The target was a Sigma-70 family RNA polymerase sigma factor from Oscillospiraceae.

Target sequence: MRRPVLSLELLGDRLQLPDRVPGGSDEARHRAVLRVLRRAMEGELTQRQRQCLELYYFQGLTQEETGRRLGVTAATVSRHIKRARERLQQVLVYSFPYLSES

Starting minibinder sequence: MLELAREILDFARRAAKNGSVSDEELRYYLFMAFIIVQILIEEARRSGEMSPEEREEIAELERRARRLLELIRRR

Backbone model:
């Protein structure tokens, strides 16, 4: 099984990252940022890392509850979340250098 | 990142109200916005160098993101 390329169905306009001045379409810029983050979630993170983020942050489970749901220890969940956050931050800063001001 | 998080949340809120995106896409937008906010919160806790104004804004953004999450769960 190879990583699926969803650029046709959901991201049909993933042609280029907009490099726009403030007078342009803010929605296109926001969609581009979200598209990069989505690609990172699907291509840079393992499935386990993504599941951990979803359960822990989105559904509000504790790390132990997340681990039980996924069949791993709470320590493993903690490691997954940390690595996932670090990777997502790297991708965003690399893709949009102007975001690294702070 | 703080400005980006605000912009993404504002965009997601408008899209949720006017239905300009599909439910699947909206859920993905809100999930991403929430992740960005959590990254900022973690950085603020670690750094301790963020100004009081930035910390308060991050807290407000977290509340807004959580409220949007609840709206999605009702749909």

All structures, and every gain, loss or lack of change described here, were computed rather than measured.

## Trial 1

The starting design, the first reference, received Val37→Ala, Gln38→Glu, Met50→Leu and Leu69→Met. Gln38 had rested against target Tyr57 and Leu69 against target Phe58, while the other two had no lasting contact.

Predicted affinity was about the same, and the reference stood. In a shifted pose, Glu38 touched target Tyr57 and Arg85, Met69 only grazed target Tyr57 and Phe58, and binder Met32 left target Arg38 and Met41. Gains and losses may have cancelled.

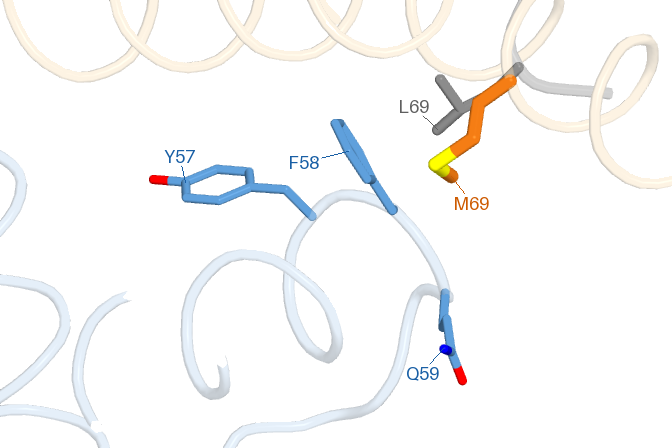
Leu69→Met is shown with the old side chain in gray, the new one in orange, and target Tyr57, Phe58 and Gln59 in blue. The close-ups each come from a single predicted structure, whose polar contacts are dashed; only those that persist from model to model count as bonds in the text.

## Trial 2

Glu25→Asp shortened an acidic side chain in binder helix 2 that had no consistent target partner. The mutation was computed to be neutral and was not kept. Asp25 found no partner either, which probably explained the indifference.

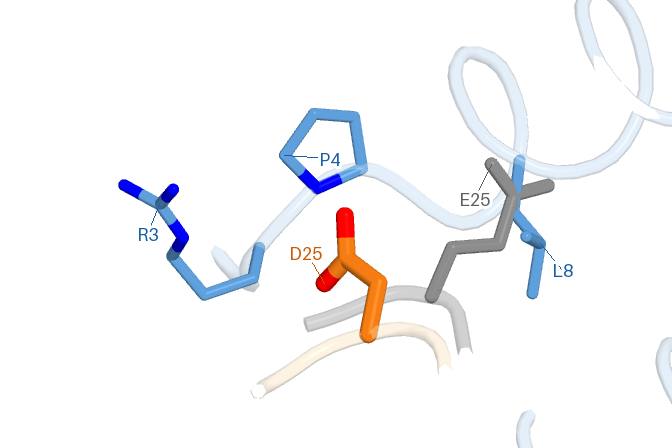
Glu25→Asp is shown with target Arg3, Pro4 and Leu8, the old binder overlaid on the new pose.

## Trial 3

Glu24→Asp, Phe31→Leu, Gln38→Asp and Arg73→Asn came together. Phe31 had lain against target Met41, Leu53, Glu54 and Phe58, and Gln38 against target Tyr57. Glu24 and Arg73 had no stable contacts.

Predicted affinity was far higher, and this became the reference. The pose moved, Asp38 hydrogen-bonded to target Tyr57, and Leu31 sat among target Met41, Leu53, Tyr57 and Phe58. Binder Arg14 and Ser20 gained polar links to target Glu27 and Arg31, respectively. The short aspartate may have suited the tyrosine hydroxyl, but no mutation could be credited alone.

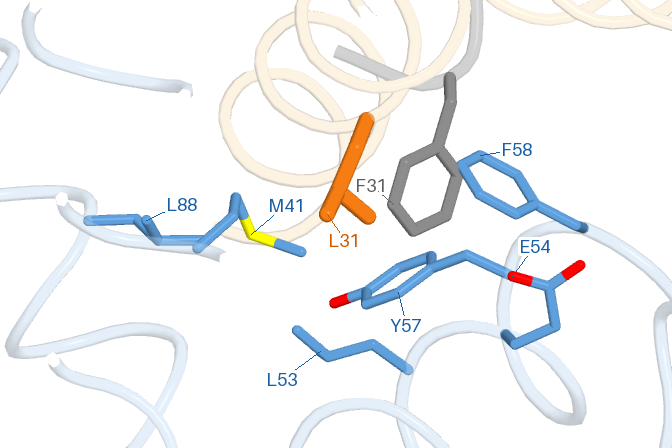
Phe31→Leu is shown among target Met41, Leu53, Tyr57 and Phe58.

## Trial 4

The mutations were Leu4→Tyr, Glu25→Asp, Leu31→Phe and Phe34→Met. In helix 1, Leu4 had touched target Phe96 and Leu99. In helix 2, Glu25 had formed a salt bridge with target Arg38, Leu31 had occupied the patch around target Met41, and Phe34 had met target Tyr57 and Phe58.

The set was computed to be favorable and was carried forward. With another pose shift, Tyr4 hydrogen-bonded to target His30 while still touching Leu99, and Phe31 extended to target Leu37 and Leu88. Asp25 kept the salt bridge, and Met34 kept target Tyr57. The new hydrogen bond and fuller hydrophobic coverage were plausible, though inseparable, contributors.

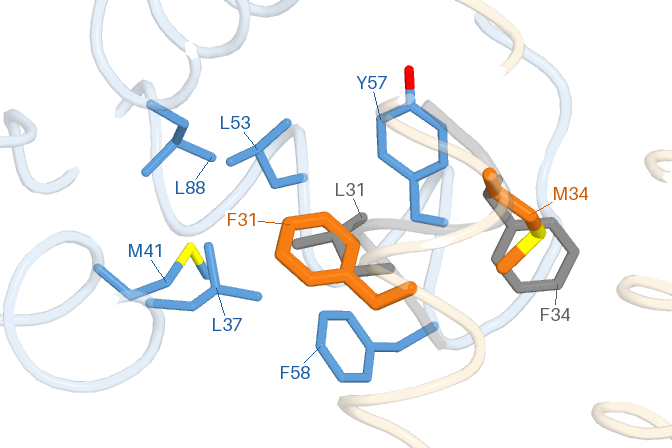
Leu31→Phe and Phe34→Met appear with target Leu37, Met41, Tyr57, Phe58 and Leu88.

## Trial 5

Arg27→Met was paired with Asp38→Lys. Arg27 had leaned on target Phe58, while Asp38 had hydrogen-bonded to target Tyr57 and touched Arg85.

Predicted affinity came out far lower, and the pair was dropped. Met27 lost contact, Lys38 touched target Tyr57 without a hydrogen bond, and the altered pose separated binder Tyr4 from target His30. A positive charge near target Arg85 may have been part of the cost.

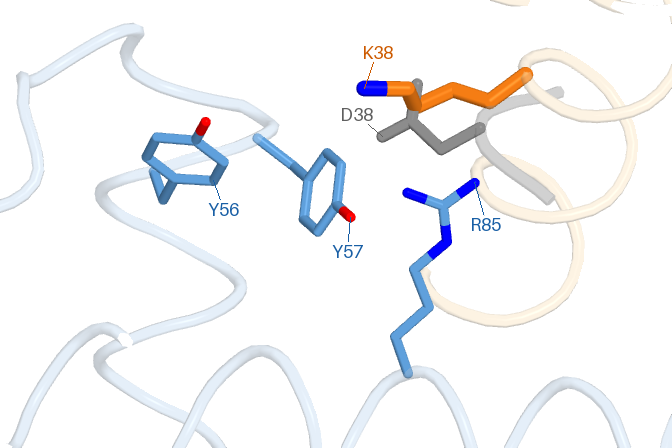
Asp38→Lys is shown beside target Tyr56, Tyr57 and Arg85.

## Trial 6

Ile39→Val trimmed a helix 2 residue that had touched target Gln89. Predicted affinity was essentially unchanged, so isoleucine stayed. Valine reached target Arg85 and Gln89, suggesting that the extra carbon of isoleucine mattered little.

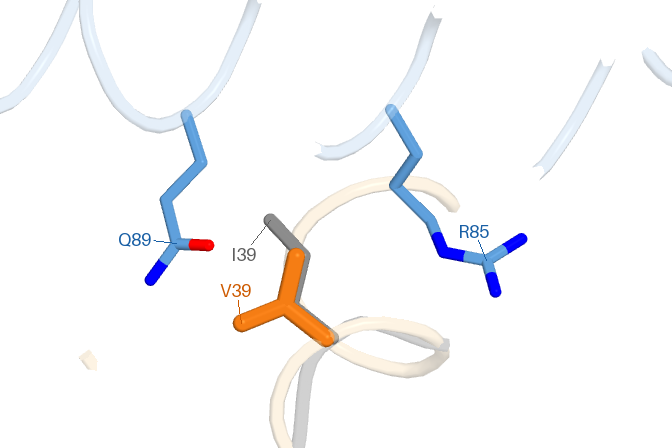
Ile39→Val appears with target Arg85 and Gln89.

## Trial 7

Tyr28→Glu replaced a helix 2 ring that had spanned target Leu34, Leu37, Arg38 and Phe58. The mutation was computed to be unfavorable and was discarded.

Glu28 retained only target Leu34, and binder Asp25 lost its salt bridge to target Arg38. A charged side chain was probably a poor substitute for a broad ring on this largely hydrophobic surface.

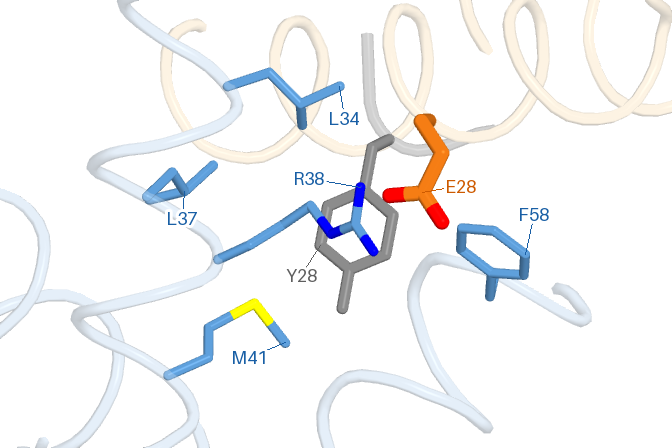
Tyr28→Glu is shown against target Leu34, Leu37, Arg38 and Phe58.

## Trial 8

This trial combined Tyr28→Val, Tyr29→Phe, Asp38→Leu and Asn73→Val. Tyr28 had covered the surface just described, and Tyr29 had touched target His30 and Leu34. Asp38 had hydrogen-bonded to target Tyr57, and Asn73 to the backbone of target Phe58.

Far lower predicted affinity ruled out the set. The variant could not be placed reliably on the target, so its contacts offered no explanation. Losing a large ring along with hydrogen-bonding groups was a possible cause.

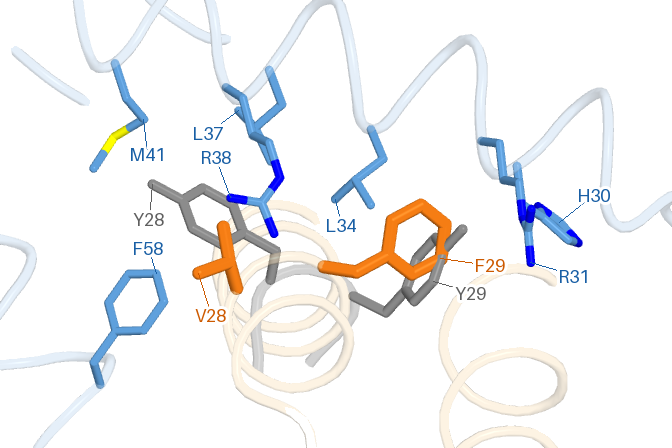
Tyr28→Val and Tyr29→Phe are overlaid on the reference pose near target His30, Leu34, Leu37 and Arg38.

## Trial 9

Met32→Leu altered a mid-helix 2 residue that had contacted target Val33, Leu34 and Leu37. Predicted affinity was higher, and the variant became the reference.

Leu32 touched only target Leu37, and binder Glu42 lost its salt bridge to target Arg85, so the contacts did not explain the gain. Leucine, being less flexible than methionine, may have cost less to hold in place.

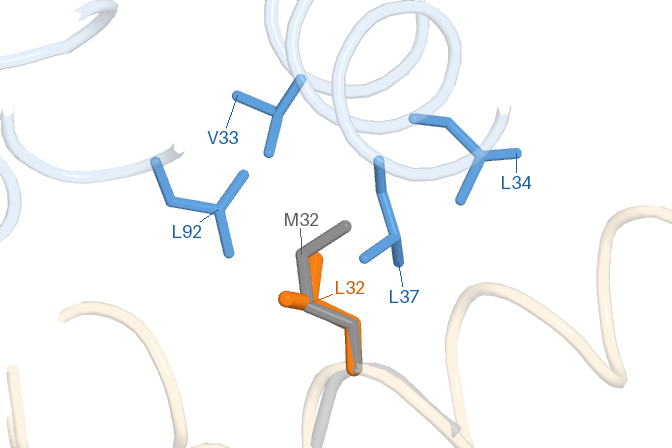
Met32→Leu appears with target Val33, Leu34, Leu37 and Leu92.

## Trial 10

Ile35→Leu in helix 2 accompanied Leu69→Met in helix 3. Ile35 had touched target Tyr57 and Arg85, and Leu69 target Phe58.

Computed to be favorable, the pair entered the reference. Leu35 lay against target Arg85 and Leu88, Met69 stayed on target Phe58, and binder Tyr28 gained target Met41. Leucine's different branching may have fitted better, although neither mutation was tested alone.

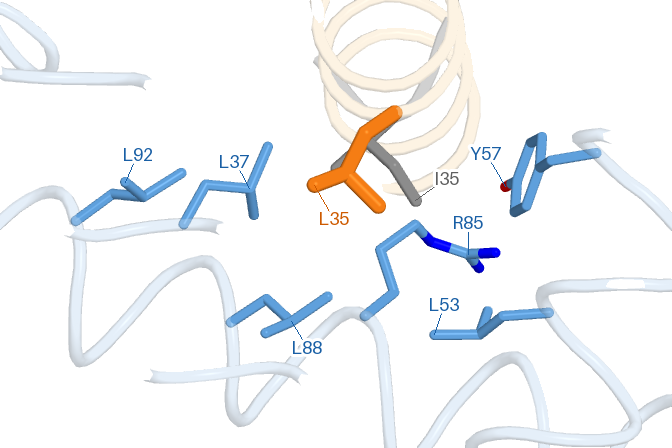
Ile35→Leu is shown among target Tyr57, Arg85, Leu88 and Leu92.

## Trial 11

Glu3→Thr and Tyr4→Ile changed the start of helix 1. Glu3 had brushed target Ser102, and Tyr4 had hydrogen-bonded to target His30 and touched Leu99.

Predicted affinity was lower, and neither was kept. Thr3 met target Leu15, but Ile4 had no persistent partner, and binder Glu7 lost its salt bridge to target Arg29. Isoleucine's shorter reach and lack of a hydroxyl probably contributed.

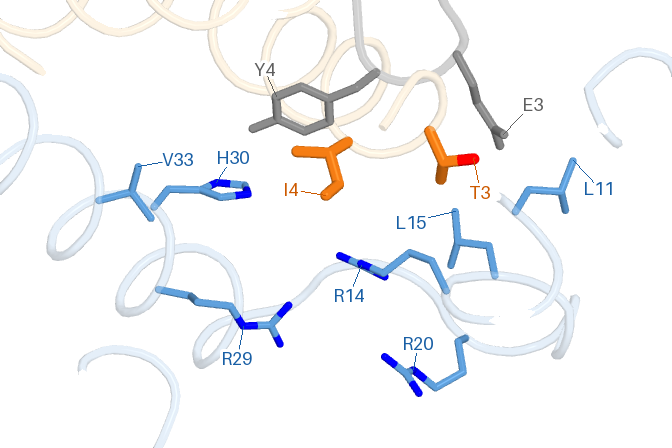
Tyr4→Ile and Glu3→Thr appear with target Leu15, Arg29, His30 and Val33.

## Trial 12

Arg66→Lys exchanged a helix 3 residue that had hydrogen-bonded to target Tyr56. The computed effect was neutral, leaving the reference unchanged. Lys66 made no regular contact, so that hydrogen bond appeared dispensable.

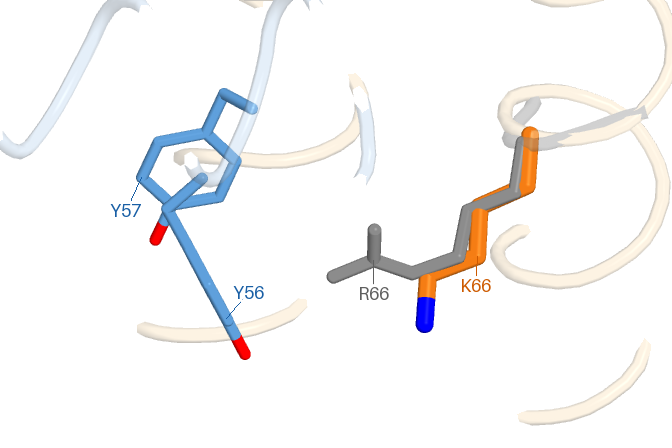
Arg66→Lys is shown near target Tyr56 and Tyr57.

## Trial 13

Phe11→Glu was made with Leu32→Ala. Phe11 had rested on target Glu27 and His30, and Leu32 on target Leu37.

The pair was computed to be strongly unfavorable and was set aside. Glu11 kept only target His30, and Ala32 scarcely reached target Leu34 and Leu37. An underfilled hydrophobic site and a new acid near target Glu27 could both have contributed.

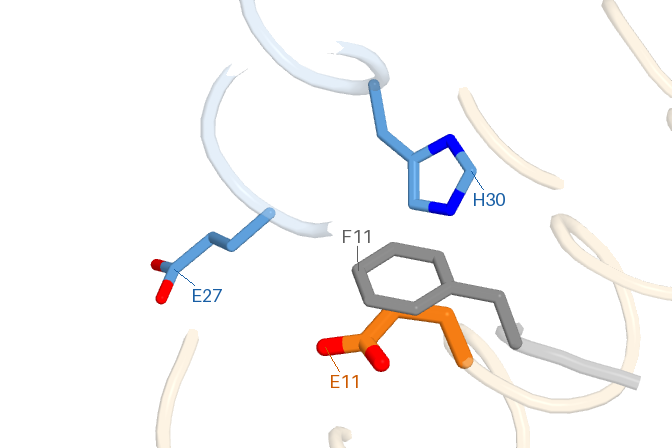
Phe11→Glu appears beside target Glu27 and His30.

## Trial 14

Glu42→Arg and Glu43→Pro lay late in helix 2. Glu42 had skimmed target Lys82 and Arg85, and Glu43 had hydrogen-bonded to target Gln89.

The variant had lower predicted affinity and was not adopted. Arg42 put a positive charge close to target Arg85, and Pro43 lost the hydrogen bond. Repulsion and proline's tendency to disrupt helices were both plausible causes.

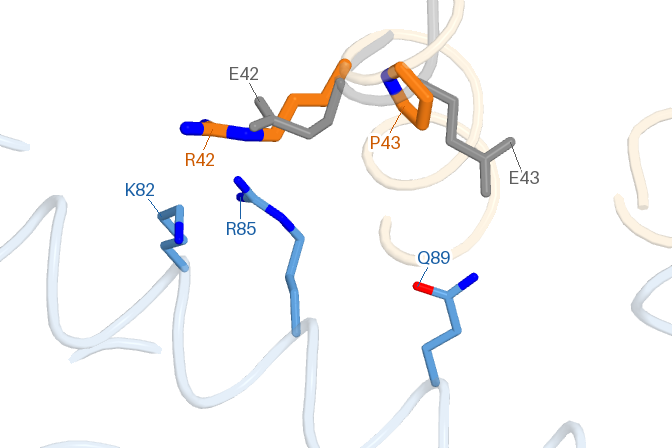
Glu42→Arg and Glu43→Pro are shown with target Lys82, Arg85 and Gln89.

## Trial 15

Tyr4→Arg and Glu7→Asp were tested together. Tyr4 had engaged target His30 and Leu99, and Glu7 had formed a salt bridge with target Arg29.

They were computed to be unfavorable, so the reference remained. Arg4 hydrogen-bonded to the backbone of target Tyr98 and paired with target Glu101 but left His30, while Asp7 lost contact. The new links apparently did not compensate for those lost at target Arg29 and His30.

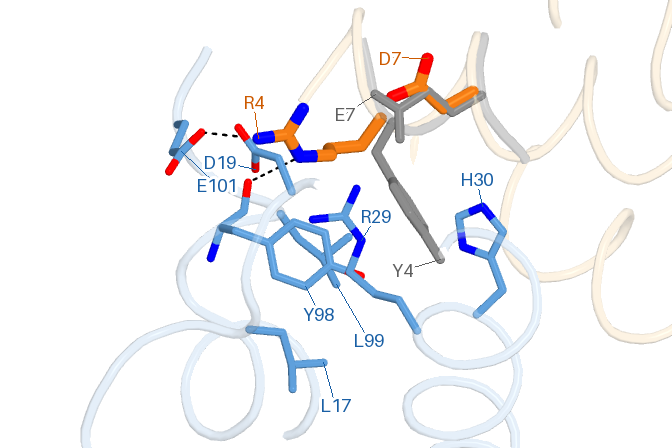
Tyr4→Arg and Glu7→Asp appear with target Arg29, His30, Tyr98, Leu99 and Glu101.

## Trial 16

The set comprised Asp25→Glu, Arg27→Ile, Phe31→Leu and Glu43→Asn. Asp25 had paired with target Arg31 and Arg38, and Arg27 had touched target Phe58. Phe31 had contacted target Leu37, Met41, Tyr57, Phe58 and Leu88, and Glu43 had bonded to target Gln89.

Predicted affinity was much lower, and the set was dropped. Glu25 kept only target Arg31, Leu31 kept only target Tyr57 and Phe58, and Asn43 lost the hydrogen bond, though Ile27 still met target Phe58. Reduced hydrophobic and polar contact probably combined. Leu31 had been part of the large predicted gain in trial 3, so any cost it carried could depend on context.

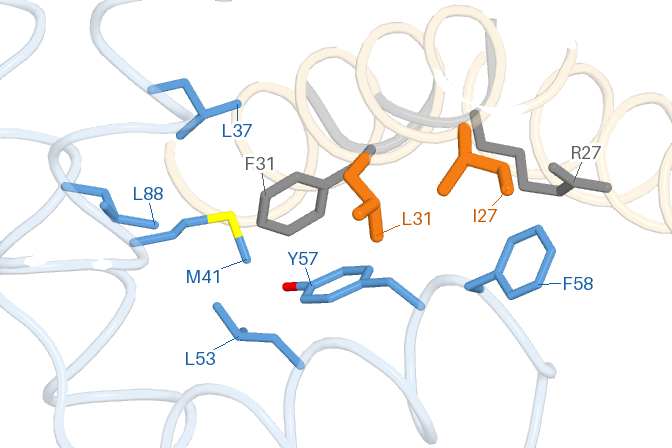
Phe31→Leu and Arg27→Ile are shown among target Leu37, Met41, Tyr57, Phe58 and Leu88.

## Trial 17

Met1→Asp, Glu7→Ile, Ile8→Gln and Ser20→Val changed helix 1 and its flanking loops. The old residues had respectively touched target Leu99, Arg29, His30 and, faintly, Arg31.

The computed effect was strongly unfavorable, and none was retained. In a shifted pose, Ile7 and Gln8 had no lasting partners, while Asp1 and Val20 made only glancing contact. Binder Tyr4 also lost target His30 and Leu99, suggesting that the start of helix 1 had come loose.

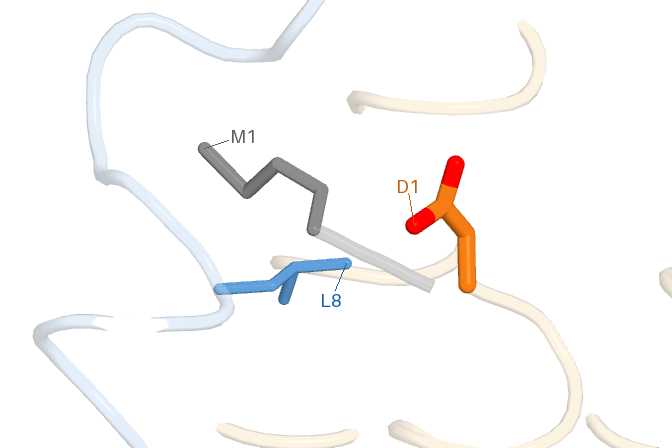
Met1→Asp is shown near target Leu8, the old binder overlaid on the new pose.

## Trial 18

Ile39→Trp enlarged a side chain that had touched target Arg85 and Gln89. Predicted affinity stayed about level, and the reference was kept.

Trp39 added target Leu88 and Leu92 and a hydrogen bond to the backbone of target Arg85, while binder Glu43 lost its bond to target Gln89. With valine also neutral, this position seemed tolerant of size.

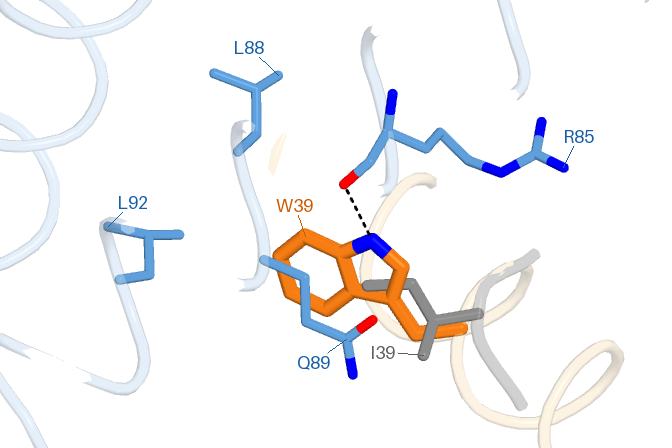
Ile39→Trp appears with target Arg85, Leu88, Gln89 and Leu92.

## Trial 19

Tyr29→Leu, Leu32→Arg, Glu42→Gln and Glu43→Phe ran along helix 2. Tyr29 had touched target His30 and Leu34, and Leu32 target Leu37. Glu42 had grazed target Lys82 and Arg85, and Glu43 had bonded to target Gln89.

Predicted affinity was far lower, and the variant was discarded. Leu29 kept the same partners, Arg32 and Gln42 hydrogen-bonded to target His30 and Arg85, respectively, and Phe43 lost contact. The pose shifted, parting binder Tyr4 and Glu7 from target His30 and Arg29. A charge at hydrophobic binder position 32 may have driven the rearrangement.

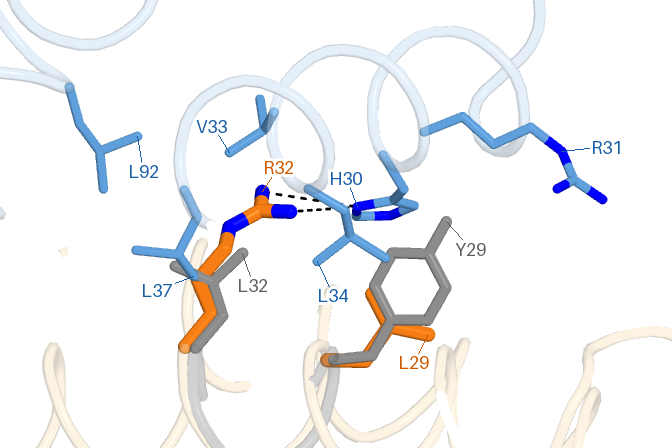
Leu32→Arg and Tyr29→Leu are shown with target His30, Val33, Leu34 and Leu37.

## Final design

The best design was the reference established in trial 10, with far higher predicted affinity than the start and a confidently modelled interface. It carried Leu4→Tyr, Glu24→Asp, Glu25→Asp, Met32→Leu, Phe34→Met, Ile35→Leu, Gln38→Asp, Leu69→Met and Arg73→Asn.

Final sequence: MLEYAREILDFARRAAKNGSVSDDDLRYYLFLAMLIVDILIEEARRSGEMSPEEREEIAELERRARRLMELINRR

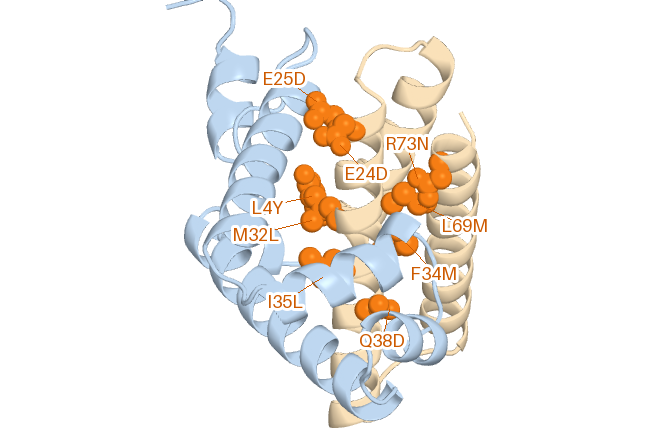
The final complex is shown with the target in pale blue, the binder in pale orange, and side chains that differ from the start as orange spheres.

## What the predictions favored

The predictions favored a hydrophobic face on binder helix 2, set against target Leu34, Leu37, Met41, Tyr57, Phe58 and Leu88. Single mutations supported tyrosine over glutamate at binder position 28 and leucine over methionine at 32. Binder Phe31 and Leu35 extended this face, though their support came only from combined mutations.

Around it, the favored design placed acids near target arginines: binder Asp24 and Asp25 by target Arg38, and binder Asp38 by target Arg85, hydrogen-bonded to target Tyr57. Helix 1 supplied a second anchor, with binder Tyr4, Ile8 and Phe11 around target His30 and binder Glu7 reaching target Arg29. Binder positions 39 and 66 tolerated the substitutions tried.

Changes to avoid, mostly inferred from combined mutations, included positive charge at binder positions 38 or 42, a tiny or charged residue at 32, loss of the ring at 28, proline within helix 2, and substitutions that detached helix 1 from target Arg29 and His30.